A glycine, the first of the pair that ends the chain, was the most distinctive residue of the site on the target, the sulfur carrier protein ThiS from Bacteroidota. Every structure and binding outcome described here was computed rather than measured.

Target sequence: MHITFNNKNQQIQEQTSVQTIIDELIGEKQKGIAVAINETVVPKVQWSTCWLQPDDKVLVIKATQGG

Starting minibinder, 94 residues: DPVIVKTYEFQIHDNDLTIRFIGQLDKNGKAYLTLVVYINGRPAVELPAPPDDAENIVNLFKGFDDEDDLDEIAEALLKLYIKYKPEIEAKLAQ

Backbone model:
Amino acid sequence: MHITFNNKNQQIQEQTSVQTIIDELIGEKQKGIAVAINETVVPKVQWSTCWLQPDDKVLVIKATQGG
Amino acid sequence: DPVIVKTYEFQIHDNDLTIRFIGQLDKNGKAYLTLVVYINGRPAVELPAPPDDAENIVNLFKGFDDEDDLDEIAEALLKLYIKYKPEIEAKLAQ
């Protein structure tokens, strides 16, 4: 199935959780990562129980301390 | 003259867009939050957050003490970005 990942089309397997796609695309350094699906933020504690659907718009950001 | 309390950088993964969130307090305790949008490392858009958003985010910045709070910061900044995304996109589209 296809999703939009940060404005880029991405093909993923069906029955993919948010946690799974973050693990695959980000890897181990997940501190400061936040995710939104269709403009709704998904809290990190819900990533493993939140399932992606076809054409979901997924936005992933990383925050770092500046200055 | 406001003084910088903390600054956080927000990067959209695998994209050339970053946003610097600059949190400040003046001597009366009034909060200011400035969003500076960078494209390819160059500033493209700068906009002030409304007072209520500025107060909420700057108070969160003041409470942040270690890396364990960075996930909470990231979620708050993402919510703010989503709120202002239409305005940011309009300014970028010119």

In the starting model, the binder's first strand lay alongside the target's last, with T7, E9, Q11 and H13 forming backbone hydrogen bonds to target G66, T64, K62 and V60, respectively. The binder's second helix covered the adjoining surface, from L70 near target G32, through L78 on the target's sheet, to I82 beside target E39.

A script chose the mutations and applied them to the working design, meaning the best sequence at that point. Target residues are identified as such below, and all others belong to the binder.

## Design 1: position 82

With I to Q at position 82, predicted binding was much worse. I82, on the second helix, had rested against target E39. The glutamine hydrogen-bonded to that residue instead, but the binder shifted, drawing F10 away from target I61 and I12 away from target L59. Neither the hydrogen bond nor a new salt bridge from D14 to target K57 appeared to make up for the lost nonpolar contact.

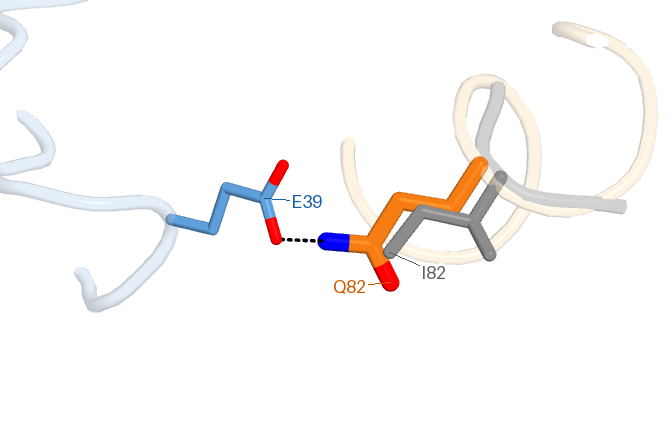
I to Q at position 82 is shown beside target E39, with the old binder laid onto the new pose, the old side chain gray, the new one orange and the target residue blue. The close-ups each come from a single predicted structure, whose polar contacts are dashed; the description keeps to bonds found in a majority of the models.

## Design 2: positions 11, 64 and 68

Against the working design, Q to F at position 11, F to Y at 64 and D to G at 68 were together predicted to lose heavily on binding. F11 kept the backbone pairing with target K62 and reached target T64, Y64 met target A63, and G68 gave up a marginal contact with target K31. The binder shifted, again separating F10 and I12 from target I61 and L59. Glycine may have loosened the second helix, but no mutation could be blamed alone.

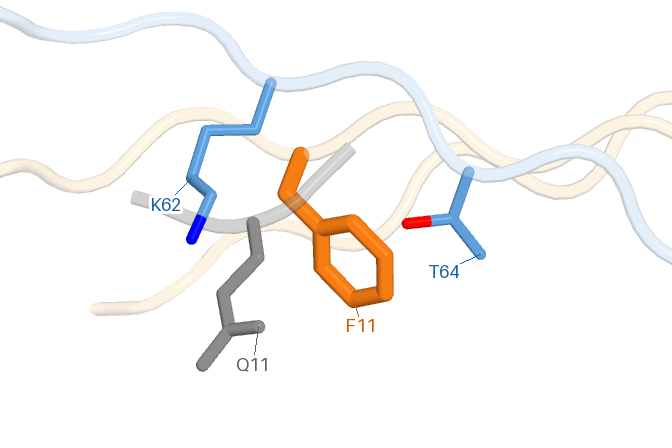
Q to F at position 11 is shown with target K62 and T64.

## Design 3: position 65

In the variant with D to E at position 65, computed recognition of the target was about equal to that of the working design. This loop residue kept its charge and made no lasting contact with the target at either length.

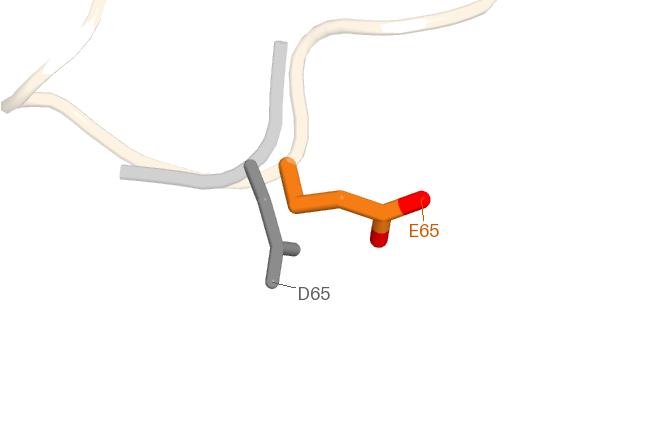
D to E at position 65 is shown, with no target residue near enough to draw.

## Design 4: position 78

With L to K at position 78, the expected affinity was far lower than that of the working design. L78 had sat in a hydrophobic patch formed by target A34, V35, A36, V41, L59 and I61. The variant could not be placed reliably on the target, so its contacts were unknown. The cost of burying a charged amine among aliphatic side chains was the likely cause.

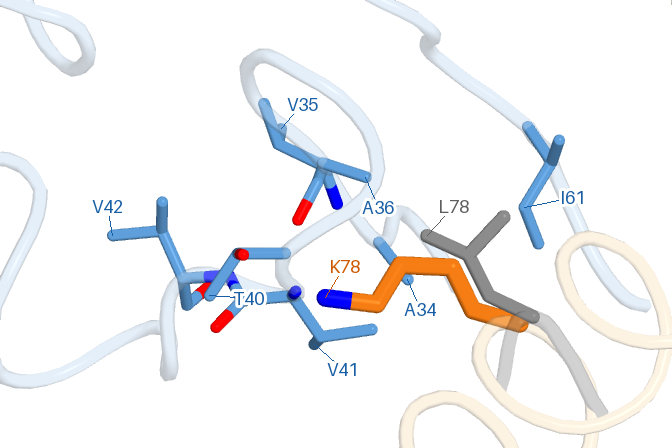
L to K at position 78 is laid onto the earlier pose, among target A34, V35, A36, T40, V41, V42 and I61.

## Design 5: positions 11, 15 and 75

When Q to E at position 11, N to D at 15 and E to Q at 75 were combined, modelled binding suffered. E11 added contact with target T64, and D15 with target N7. E75 had hydrogen-bonded to the backbone of target K44, whereas Q75 bonded to that of target V41. The binder also moved, and the loss of F10 and I12 contacts with target I61 and L59 may have outweighed the polar gains.

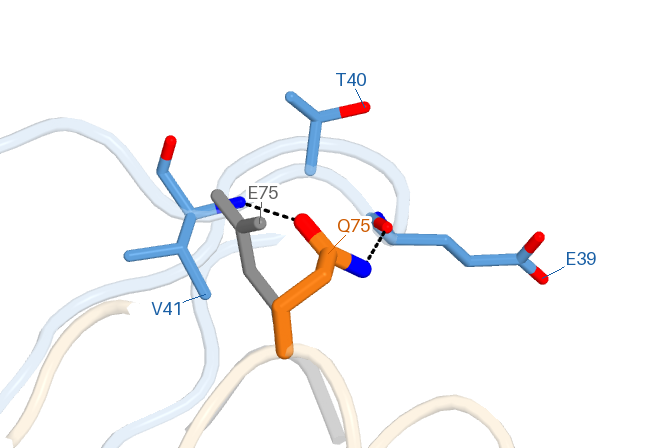
E to Q at position 75 is shown with target E39, T40 and V41, the old binder laid onto the new pose.

## Design 6: position 71

D to P at position 71 was evaluated for its effect on binding, and the prediction was neutral. D71 had formed a salt bridge with target K44 and a hydrogen bond to the backbone of target G32, and proline kept neither. The contacts did not explain this tolerance, although exposed polar interactions often gain little over those available from water.

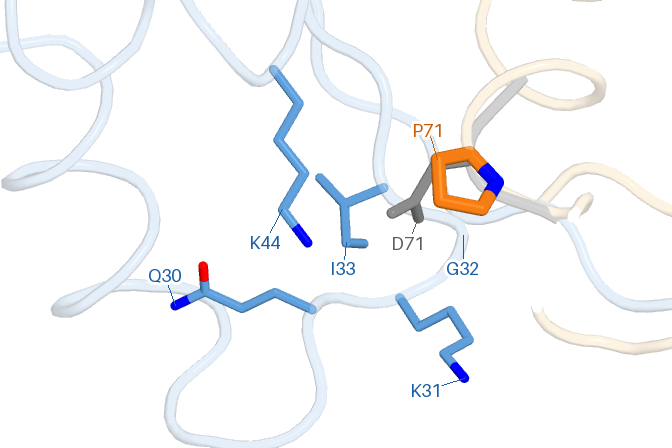
D to P at position 71 is shown with target Q30, K31, G32, I33 and K44.

## Design 7: positions 11, 81 and 85

With Q to F at position 11, Y to F at 81 and K to R at 85, predicted binding was much better. The strand pairing slid by two residues: position 11 exchanged target K62 for T64 as its backbone partner, and E9 moved from target T64 to G66, also bonding to the backbone of target G67. F11 lay against target G66, where the absence of a side chain could suit a flat ring, and F10 left target I61 for Q65.

On the helix, F81 retained the contact with target L59, while R85 only grazed target E39 and L59. The new register plausibly underlay the gain, but F11 had not produced it in design 2, so the credit belonged to the combination. All three mutations entered the working design.

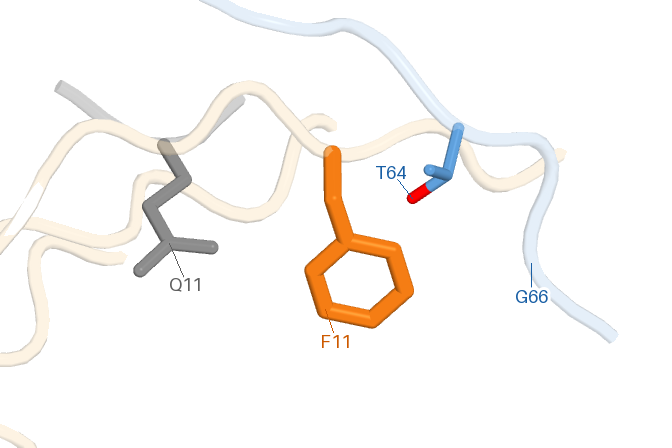
Q to F at position 11 is shown with target T64 and G66, the old binder laid onto the new pose.

## Design 8: position 44

Against the new working design, A to R at position 44 was predicted to tie on binding. Neither side chain, on the binder's fourth strand, engaged the target. A contact appeared between H13 and target T64, without evident benefit.

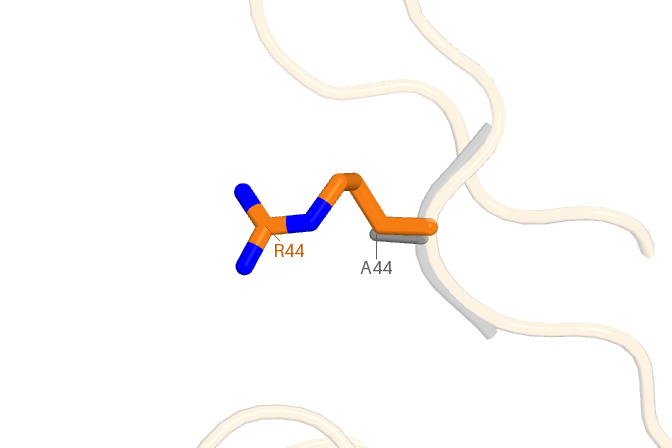
A to R at position 44 is shown, with no target residue within drawing range.

## Design 9: position 14

In the variant with D to L at position 14, computed recognition of the target improved over the working design. D14 had only skimmed target N6, L59, V60 and I61. Leucine settled against target N6, L59 and I61, and the neighboring N15 gained a hydrogen bond to the backbone of target N6. A branched hydrocarbon probably suited this edge of the hydrophobic patch better than a carboxylate, which is costly to strip of water. The mutation was carried forward.

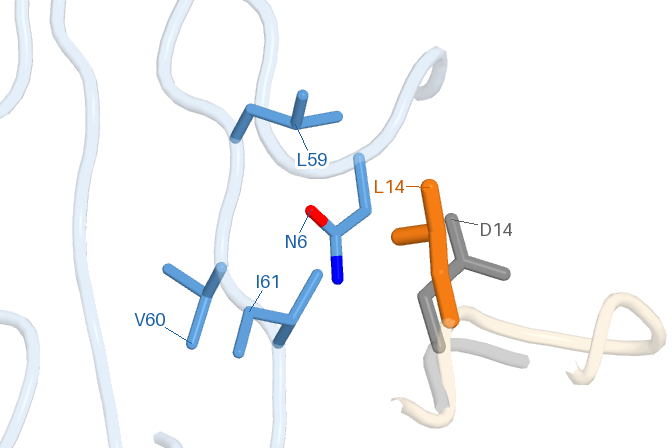
D to L at position 14 is shown with target N6, L59, V60 and I61.

## Design 10: position 13

With H to Y at position 13, the expected affinity was about the same as that of the working design. Tyrosine reproduced the histidine's backbone pairing with target K62, as well as its hydrogen bond and contact with target T64. Either polar ring seemed adequate, and H13 was retained.

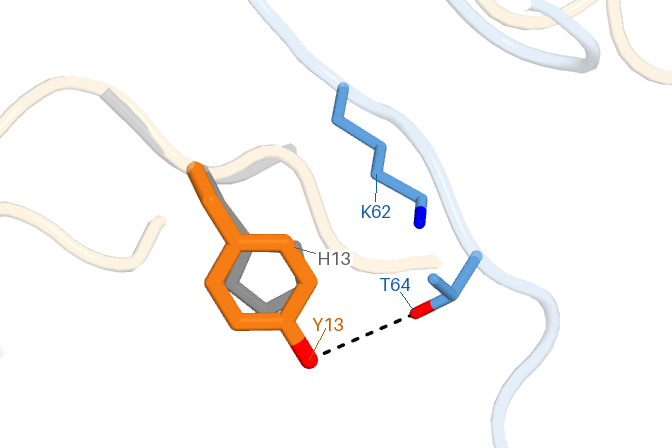
H to Y at position 13 is shown with target K62 and T64.

## Design 11: position 50

As for P to K at position 50, modelled binding was essentially unaffected. This loop position stayed clear of the interface. Elsewhere, L70 gained contact with target A63 while A74 lost contact with target A34.

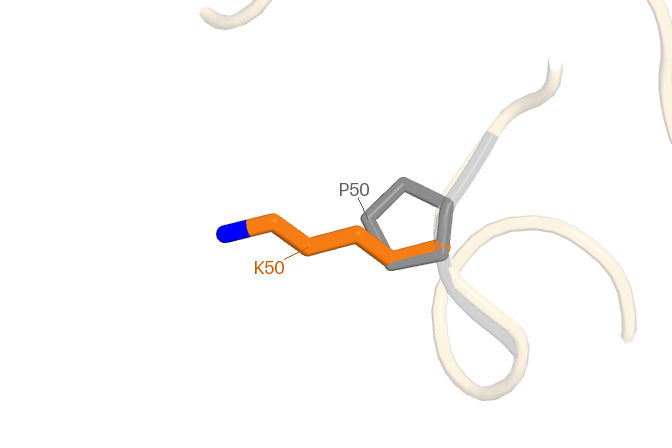
P to K at position 50 is shown, with no target residue close enough to include.

## Design 12: position 39

The effect of I to V at position 39 on binding was predicted to be neutral. The mutation trimmed a third-strand side chain that had no stable contact with the target. H13 no longer leaned on target T64, at no apparent cost.

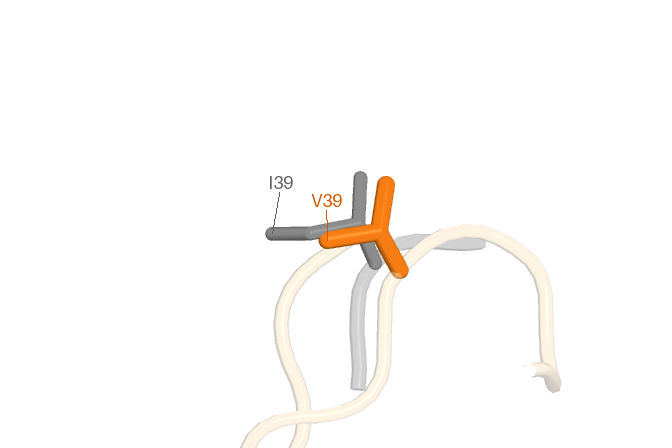
I to V at position 39 is shown, with no target residue nearby.

## Design 13: positions 14, 64 and 75

With L to M at position 14, F to Q at 64 and E to I at 75, predicted binding was worse. M14 still reached target N6 and I61 but missed target L59, and Q64 only brushed target Q65, against which F64 had rested. I75 kept contact with target V41, but its side chain could not hydrogen-bond to the backbone of target K44. Each mutation weakened or removed an interaction, so any of them could have contributed.

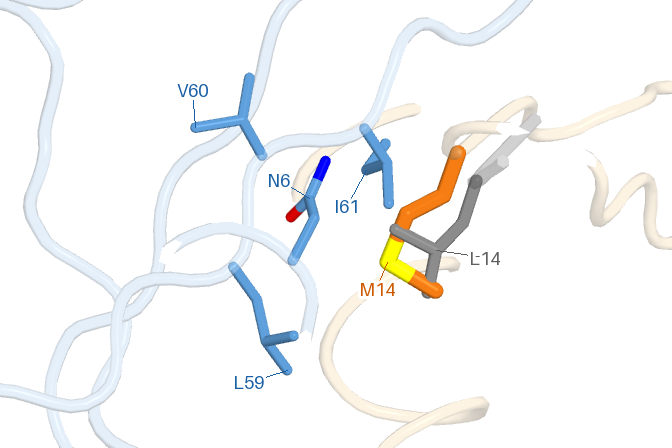
L to M at position 14 is shown with target N6, L59, V60 and I61.

## Design 14: position 64

Set against the working design, F to Y at position 64 came out level in predicted binding. Both rings lay against target Q65, which suggested that the added hydroxyl was accommodated but offered little.

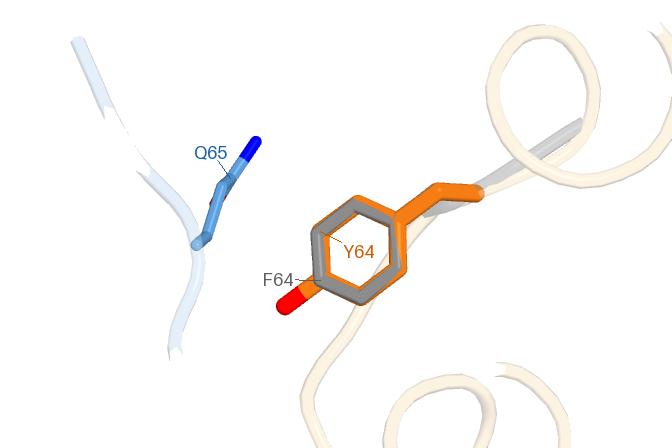
F to Y at position 64 is shown with target Q65.

## Design 15: position 80

In the variant with L to M at position 80, computed recognition roughly matched that of the working design. Although this position lay on the interface helix, neither side chain engaged the target. The adjacent K79 picked up a contact with target V41, to no clear effect.

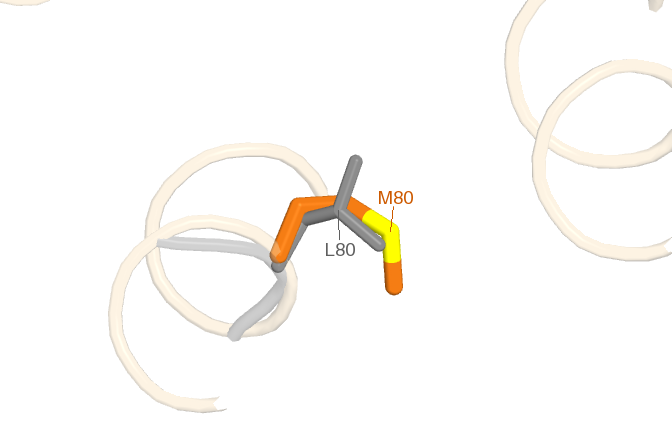
L to M at position 80 is shown, with no target residue near enough to appear.

## Design 16: positions 13, 14 and 67

With H to Y at position 13, L to Q at 14 and E to Q at 67, the expected affinity fell far below that of the working design. The strand returned to its starting register, pairing T7, E9 and Y13 with target G66, T64 and V60. Y13 lodged among residues including target L25, I26 and I33, while Q14 left target N6, L59 and I61 for target F5. Position 67 stayed in marginal contact with target K31.

Because Y13 alone had been tolerated, the loss of L14 was a reasonable suspect. The shifted register had first arisen with a polar D14, however, so the mutations may have acted jointly.

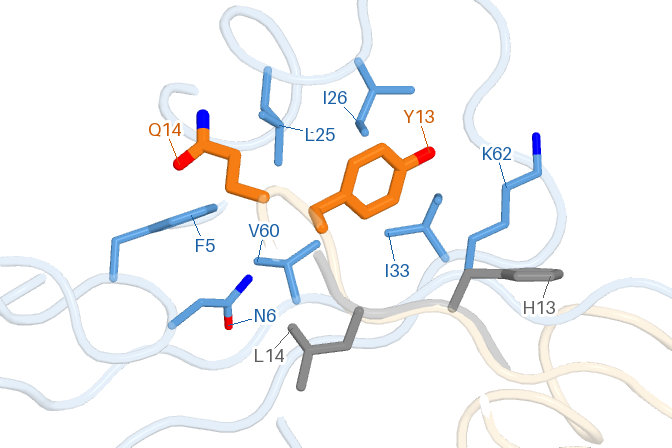
H to Y at position 13 and L to Q at 14 are shown with target F5, N6, L25, I26, I33, V60 and K62, the old binder laid onto the new pose.

## Design 17: position 25

In the case of L to I at position 25, modelled binding was about unchanged. The exchange preserved size and hydrophobicity at a second-strand position outside the interface.

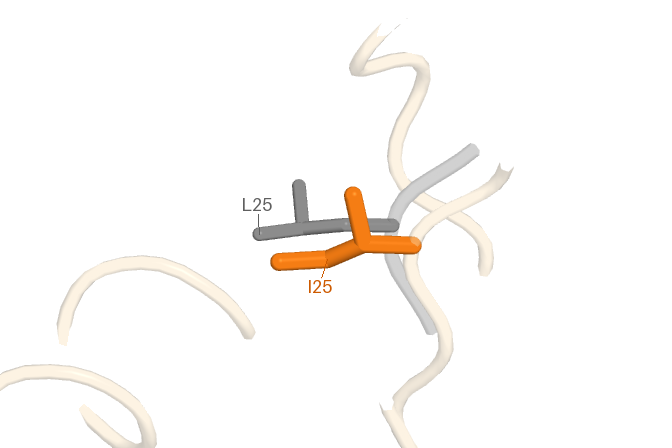
L to I at position 25 is shown, with no target residue in range.

## Design 18: position 9

E to Q at position 9 was assessed, and its computed effect on binding was neutral. Glutamine kept the backbone pairing and contact with target G66 but lost the hydrogen bond to target G67. Neither that bond nor the negative charge seemed necessary.

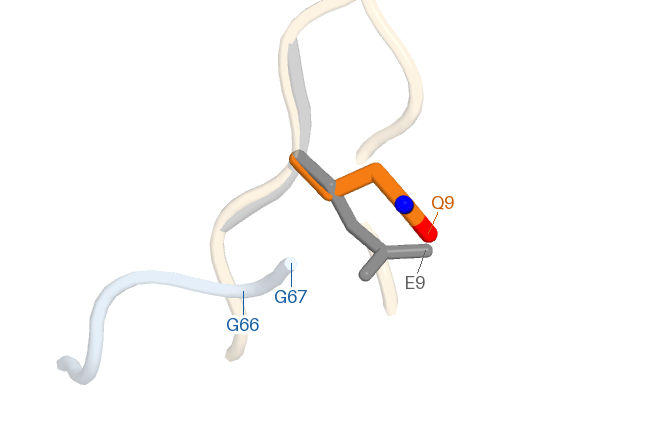
E to Q at position 9 is shown with target G66 and G67.

## Design 19: positions 9, 13 and 70

With E to D at position 9, H to Q at 13 and L to F at 70, predicted binding was worse. The strand pairing held, but D9 lost the bond to target G67, and Q13 lost both the hydrogen bond and the contact with target T64. The bulkier F70 pressed against target K31 and G32, where leucine had made little contact, and A74 parted from target A34. Since design 18 had shed the same bond to target G67 harmlessly, positions 13 and 70 were the likelier causes, though neither mutation was tested alone.

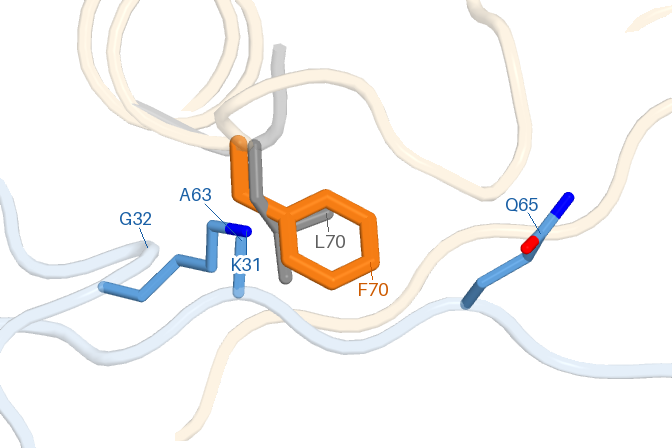
L to F at position 70 is shown with target K31, G32, A63 and Q65.

## The resulting interface

The best sequence overall was design 9, which carried Q to F at position 11, D to L at 14, Y to F at 81 and K to R at 85. Its interface was modelled with confidence, and its predicted binding was far better than that of the starting design.

Final sequence: DPVIVKTYEFFIHLNDLTIRFIGQLDKNGKAYLTLVVYINGRPAVELPAPPDDAENIVNLFKGFDDEDDLDEIAEALLKLFIKYRPEIEAKLAQ

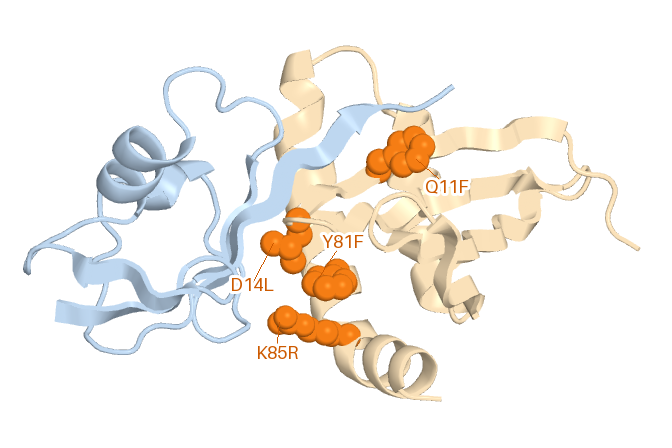
The final complex is shown with the target pale blue, the binder pale orange and the side chains that differ from the start as orange spheres.

The predictions favored a binder that paired a strand with the target's C-terminal segment and covered the adjacent hydrophobic patch with a helix. The preferred register joined binder positions 9, 11 and 13 to target G66, T64 and K62, and it appeared when F11, F81 and R85 were introduced together. Along the strand, position 9 accepted glutamate or glutamine, position 13 accepted either polar ring tried, and position 14 did best with leucine against target L59 and I61. Phenylalanine and tyrosine served equally at position 64, beside target Q65.

On the helix, the predictions favored nonpolar side chains: L78 in the hydrophobic patch, I82 beside target E39 and an aromatic ring at 81 against target L59. E75 seemed worth keeping for its bond to the backbone of target K44, although it was only replaced alongside other mutations. The D71 salt bridge was dispensable, and mutations away from the interface brought no gain. The changes to avoid were lysine at 78, glutamine at 82 and combinations that withdrew position 14 from target L59 or returned the strand to its starting register.